# Fitting a Minibinder to a MarR Family Regulator

How do you hold on to a surface where a few nonpolar groups lie among hydroxyls and charges? Our target, a MarR family DNA-binding transcriptional regulator from Actinomycetes, poses that problem. Its site mixes prolines and aromatic rings with threonines, an arginine and several acids, and covering the greasy parts risks stripping water from the polar ones.

Here is the target: MDAPATPADADDPSPPDIGRALRSAGLRLAQLNRRIGVALGLRDVDMDCFELITRLGPMTPGGLARAASLHPATVTGILDRLERAGWVGRTRDPADRRLVRIQALPERYTEVFTLFAGMNDAVERICSGYRDDDLRLIADFLQRVAEAGRVAVAALAERPAAPRPAERPTDRPTASA

And here is our starting binder, 79 residues long: SPDEDSSGIVQFMAELGDQSPRLFRVLVRLMQSEHKKSVMELLRTGDEAKLEELAAKLSPEDAAKIREIYEFLQKFRRQ

Structure prediction before any mutation:
Amino acid sequence: MDAPATPADADDPSPPDIGRALRSAGLRLAQLNRRIGVALGLRDVDMDCFELITRLGPMTPGGLARAASLHPATVTGILDRLERAGWVGRTRDPADRRLVRIQALPERYTEVFTLFAGMNDAVERICSGYRDDDLRLIADFLQRVAEAGRVAVAALAERPAAPRPAERPTDRPTASA
Amino acid sequence: SPDEDSSGIVQFMAELGDQSPRLFRVLVRLMQSEHKKSVMELLRTGDEAKLEELAAKLSPEDAAKIREIYEFLQKFRRQ
């Protein structure tokens, strides 16, 4: 029951207020995904790839690398882990044995649902506090933000990676000057 | 196609879980029971005969729930 009682004239949110709220919600959703990954024994990147396979359906490892913006060697390791743990299966195309298709396996998918169920229930309760017109506006905004995010990720994936900071100099017992 | 419906089972489960968490919990419970193979076959085929075979083995309450899930499955497959 969090419909604001504030007068629209005095406390209407500004675009910066919306931006801060979006970043806050994004942080919490990322934390949730990470915690669910820990519960499932999956790394963040494994979770991302599994979700892509789940939502997009069967695909080749090359298709996954492109969809996830990952190097093919990284995808190979991810798929090995997912398959070993029973999350995905690999099959060869009967017409072209060089093609491998990756598909999510239904038995273990139920565990993912169970871990997200609390958040899904909370979203339903939050939505019940809004009128239908307000829900349409919220859905439209979130859809536009998601598309902007997809475009931004694609643009960043075209940039050369920054060199990773070296950890070695600060890990030694000697003090640096 | 019907021959590739097993590859779409996770997509169906994801959609059912989004649309009806209550029905999805029932599906999960049945998939963890002695009826797992029958449930999986129903999901793969969408065959009404498989629905009726499964429903006959279930309590009246669970039979009603699997019929609701089947109706959702039929709508999902038509998309």
């Amino acid at each position: 029951m969090d419909a604001p009682a504030t007068p629209a004239d005095a406390d209407d949110p500004s675009p910066p207020d919306i931006g801060r709220a979006l970043r806050s919600a994004g942080l919490r959703l990322a934390q949730l995904n990470r915690r669910i990954g820990v519960a499932l024994g999956l790394r963040d990147v494994d979770m991302d790839c599994f979700e892509l396979i789940t939502r997009l359906g069967p695909m080749t490892p090359g298709g996954l690398a492109r969809a996830a913006s990952l190097h093919p060697a990284t995808v190979t390791g991810i798929l090995d882990r997912l398959e070993r743990a029973g999350w995905v299966g690999r099959t060869r195309d009967p017409a072209d044995r060089r093609l491998v298709r990756i598909q999510a396996l239904p038995e273990r998918y139920t565990e993912v649902f169970t871990l997200f169920a609390g958040m899904n229930d909370a979203v339903e309760r939050i939505c019940s506090g809004y009128r239908d017109d307000d829900l349409r506006l919220i859905a439209d905004f979130l859809q536009r933000v998601a598309e902007a995010g997809r475009v931004a990720v694609a643009a960043l994936a075209e940039r050369p990676a920054a060199p990773r900071p070296a950890e070695r100099p600060t890990d030694r017992p000697t003090a640096s000057a | 196609s019907p021959d590739e419906d097993s590859s779409g089972i996770v997509q169906f489960m994801a959609e059912l879980g989004d649309q009806s968490p209550r029905l999805f919990r029932v599906l999960v419970r049945l998939m963890q029971s002695e009826h797992k193979k029958s449930v999986m076959e129903l999901l793969r085929t969408g065959d009404e005969a498989k629905l009726e075979e499964l429903a006959a083995k279930l309590s009246p309450e669970d039979a009603a729930k699997i019929r609701e899930i089947y109706e959702f499955l039929q709508k999902f497959r038509r998309q």

Both the complexes and the binding outcomes drawn from them are computed predictions, not measurements. Every mutation is in the binder, and we compare each variant with the template, the best design so far.

## P to E at position 60

We begin in helix 5, where P to E at position 60 leaves the score about level. Neither residue keeps a contact with the target. Elsewhere, binder R25 settles against target F113, without evident benefit. The starting design remains the template.

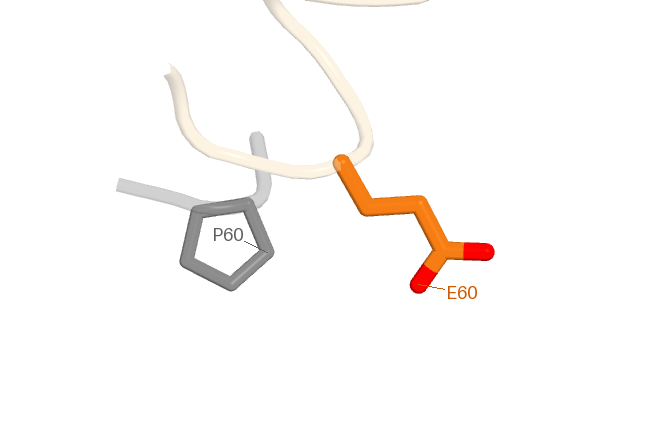
P to E at position 60, old side chain gray and new orange, with no target residue (otherwise blue) close enough to draw. These views use one predicted model apiece and draw its polar contacts as dashes; a bond that most other predictions lack is treated as absent in the text.

## A to Q at position 14

In helix 1, A to Q at position 14 also scores about the same. Alanine rests on target Y109, whereas the longer, polar glutamine only grazes target T54, R55 and Y109. Binder D18 also loses its salt bridge to target R55. We keep alanine.

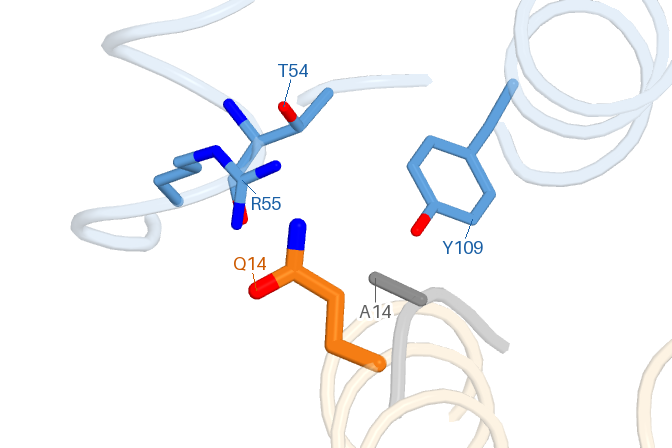
A to Q at position 14, beside target T54, R55 and Y109.

## A to V at position 14

A to V at position 14 is superior by the score. Valine retains target Y109 and reaches T54, suggesting that a compact nonpolar branch suits this spot. Binder R25 and V28 gain contact with target F113, and R25 pairs with target E124, although binder V10 leaves Y109. This variant becomes the template.

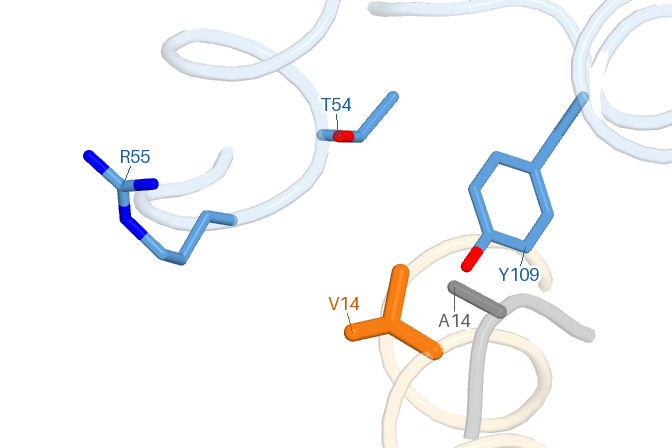
A to V at position 14, beside target T54, R55 and Y109.

## V to L at position 28

Moving to helix 2, V to L at position 28 is inferior by the score. Both side chains touch target T110 and F113, but binder F24, R25 and K36 lose packing against target Y109, F113 and E107, respectively. The extra carbon may nudge the surfaces apart. Valine stays.

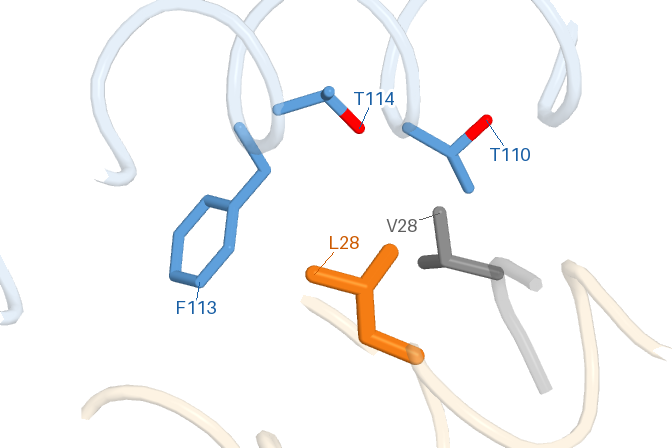
V to L at position 28, with target T110, F113 and T114.

## V to A at position 10

By the score, V to A at position 10 is inferior. Valine, on helix 1, spans target T54, A104 and P106, while alanine reaches only A104. Binder S7 also loses its backbone hydrogen bond to target Q103. A lone methyl probably leaves this space underfilled, and we retain valine.

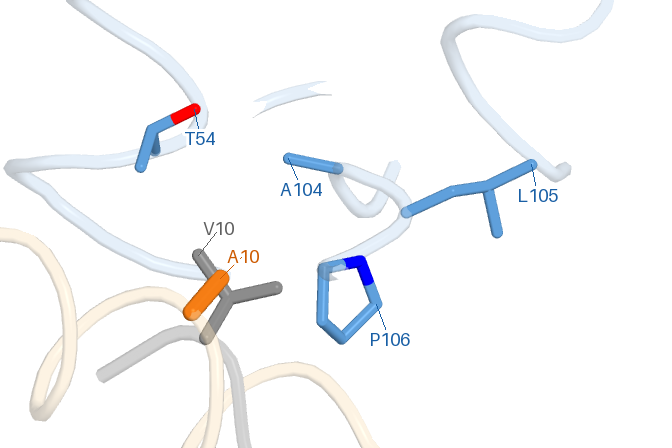
V to A at position 10, among target T54, A104, L105 and P106.

## S to A at position 7

S to A at position 7 roughly ties with the template. This helix 1 residue still touches target Q103, but exchanges its backbone hydrogen bond there for contact with target P58. The loss and gain may cancel, and the template stands.

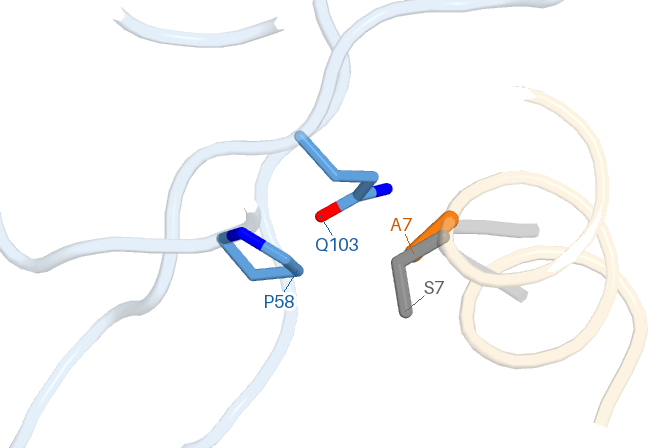
S to A at position 7, near target P58 and Q103.

## V to A at position 10, R to E at position 25

Combining V to A at position 10 with R to E at position 25 is inferior by the score. Alanine loses target T54 and merely brushes A104 and P106. On helix 2, glutamate keeps target F113 but forfeits salt bridges to target D121 and E124, placing like charge near D121. Since the alanine is unfavorable alone, we cannot assign a cost to the charge reversal. Neither mutation is kept.

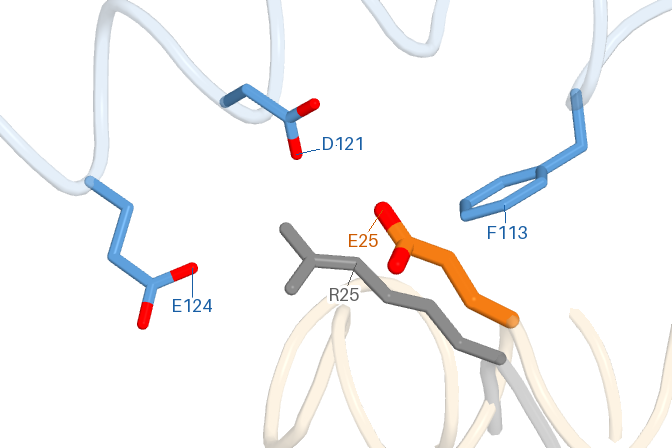
R to E at position 25, facing target F113, D121 and E124.

## Q to S at position 32

The score hardly moves with Q to S at position 32. The shorter side chain on helix 2 gives up a hydrogen bond to target T114, while binder M13 and V14 pick up target T110 and R55, respectively. That bond appears dispensable. The template is unchanged.

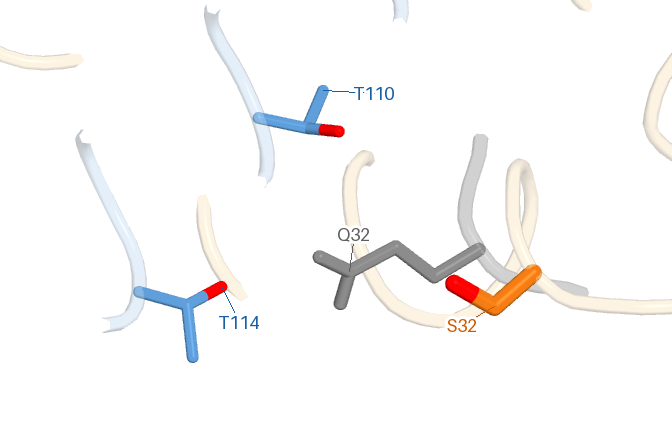
Q to S at position 32, with target T110 and T114.

## V to F at position 28

V to F at position 28 proves far inferior by the score. The ring adds target T114 to valine's partners, T110 and F113. However, binder M13, R25 and K36 lose packing against target P106, F113 and E107, respectively. As with leucine, bulk here seems to disturb the wider fit, so valine remains.

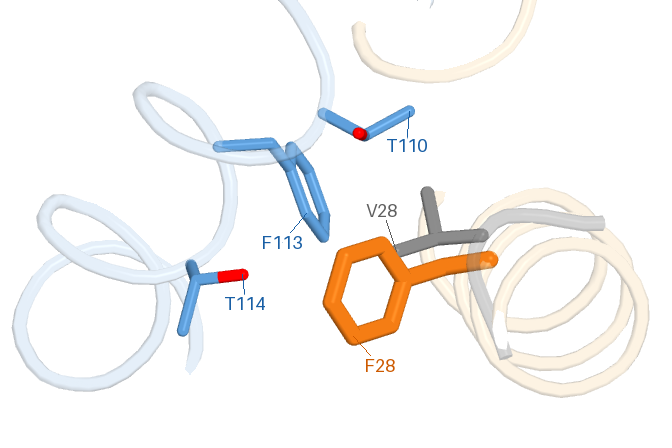
V to F at position 28, with target T110, F113 and T114.

## R to A at position 25, Q to D at position 32

Together, R to A at position 25 and Q to D at position 32 score about even with the template, which we keep. Alanine still touches target F113, but the salt bridges to target D121 and E124 disappear, as does position 32's hydrogen bond to target T114. Either those links contribute little, or new contacts from binder M13, V14 and R22 compensate.

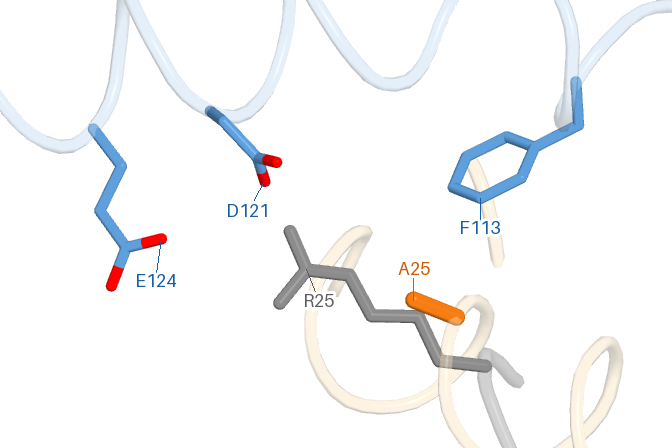
R to A at position 25, facing target F113, D121 and E124.

## M to R at position 13

Back in helix 1, M to R at position 13 is greatly inferior by the score. Methionine lies against target P106 and Y109. The arginine variant cannot be placed reliably, so we have no new contacts to read, but a charge is plausibly unwelcome between those rings. Methionine stays.

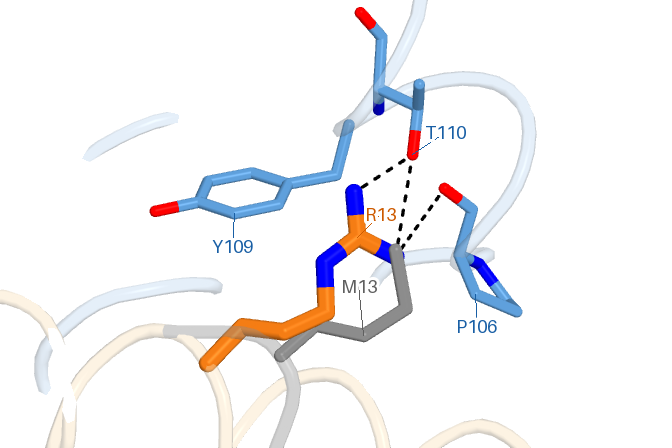
M to R at position 13, near target P106, Y109 and T110.

## V to F at position 10, R to A at position 25

Pair V to F at position 10 with R to A at position 25, and the variant is far inferior by the score. Modeling yields no trustworthy arrangement. Because alanine at 25 is tolerated in another pairing, we may suspect that phenylalanine overfills valine's space by target T54, A104 and P106, though no variant isolates it. We carry neither forward.

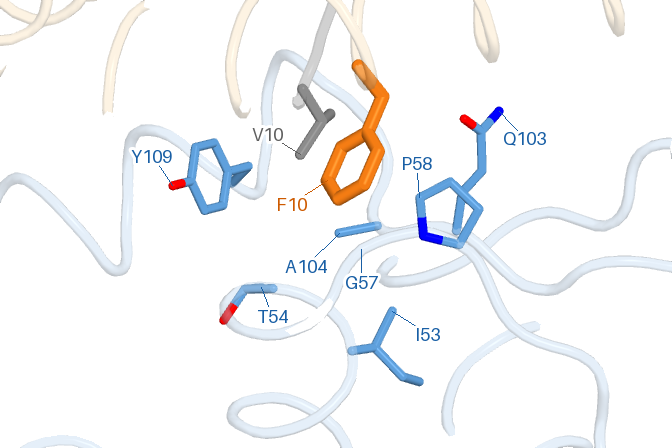
V to F at position 10, amid target residues including T54, P58, A104 and Y109.

## S to G at position 7

With S to G at position 7, the design is superior by the score and becomes the template. Glycine gives up serine's packing against target Q103 but, unlike alanine, preserves the backbone hydrogen bond. Removing the side chain may let helix 1 settle closer, since binder Q11 and V14 gain target G57 and R55, respectively. Farther along, binder P21 meets target E124, and binder Q32 releases target T114.

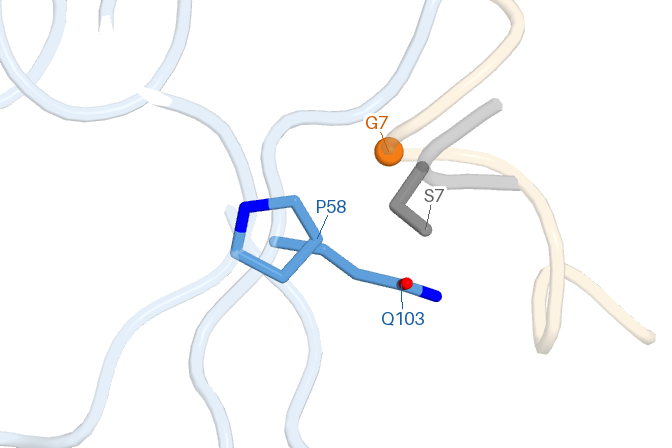
S to G at position 7, near target P58 and Q103.

## V to M at position 28, K to R at position 36

V to M at position 28 plus K to R at position 36 comes out far inferior by the score. Methionine retains target T110 and F113, but on helix 3, arginine only skims target E107, with which lysine forms a salt bridge. Binder R25 and M31 also lose packing against target F113 and P106, respectively. Crowding at 28 would fit the earlier variants, yet either mutation could be responsible. Both are set aside.

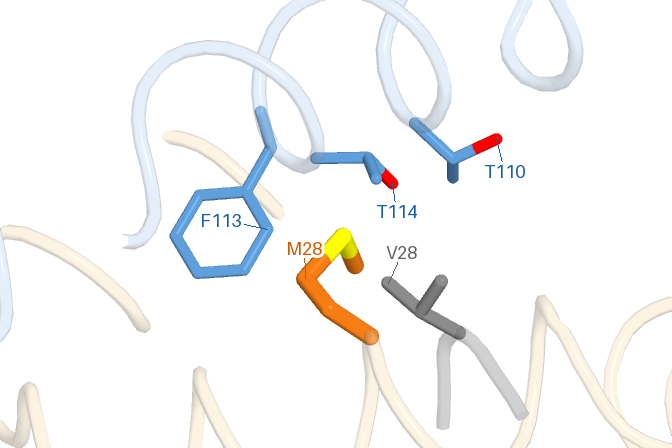
V to M at position 28, with target T110, F113 and T114.

## G to E at position 17

By the score, G to E at position 17 is superior. Glycine makes no lasting contact from this point on helix 1, whereas glutamate hydrogen-bonds to target Y109 and lies against F113. A carboxylate suits a tyrosine hydroxyl, and methylenes can rest on a ring, which may explain the gain. Binder R22 pairs with target E124 and binder Q32 regains target T114, while binder K36 loses its salt bridge. This is our new template.

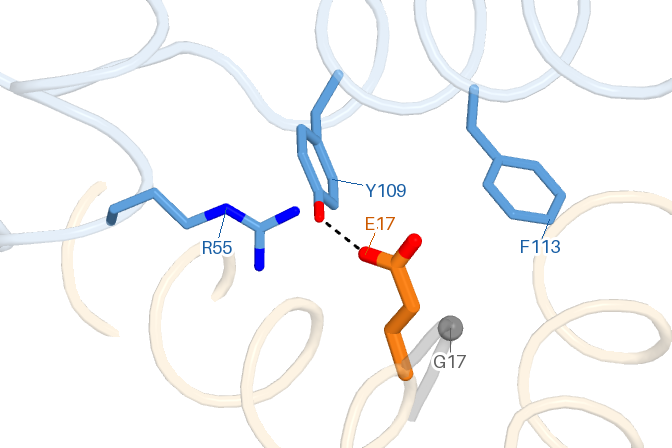
G to E at position 17, beside target R55, Y109 and F113.

## E to L at position 4, S to D at position 6

E to L at position 4 with S to D at position 6 is superior by the score, and we keep both. In the loop before helix 1, glutamate just brushes target Q103, and leucine has no persistent partner. On the helix, aspartate adds target L105 to serine's contacts, Q103 and P106. These small shifts do not clearly explain the gain, and neither mutation can be credited alone.

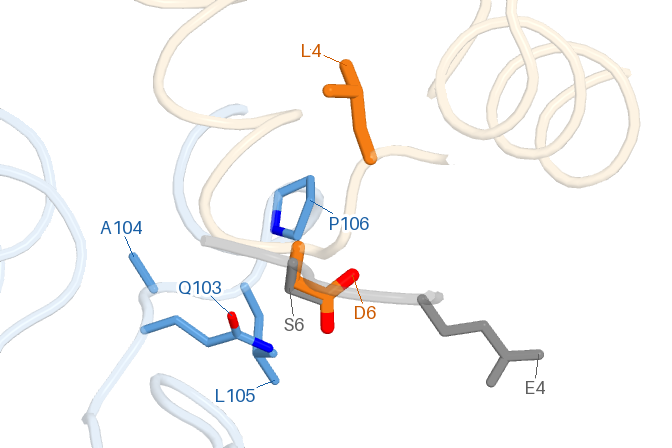
S to D at position 6 and E to L at position 4, with target Q103, A104, L105 and P106.

## The mutations together

That variant is the best overall, far superior to the start by the score, with a confidently predicted interface. It carries L4, D6, G7, V14 and E17.

Its sequence is: SPDLDDGGIVQFMVELEDQSPRLFRVLVRLMQSEHKKSVMELLRTGDEAKLEELAAKLSPEDAAKIREIYEFLQKFRRQ

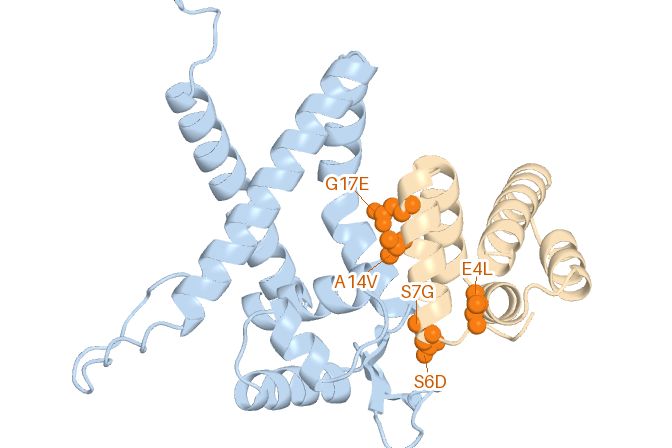
The whole complex, target pale blue and binder pale orange, with side chains that differ from the start as orange spheres.

So what does this target want? The predictions favor a closely fitted nonpolar center. Binder V10 sits against target T54, A104 and P106, binder M13, V14 and F24 gather around target Y109, and binder V28 meets target T110 and F113. Valine is the preferred choice among those tried at 10, 14 and 28.

Around that center, they favor glycine at 7, with its backbone bond to target Q103, glutamate at 17 to reach target Y109, and L4 and D6 as a pair. The polar links from binder positions 25 and 32 look more negotiable. They argue against shrinking position 10, putting arginine at 13 or enlarging 28, and, less certainly, against an aromatic ring at 10.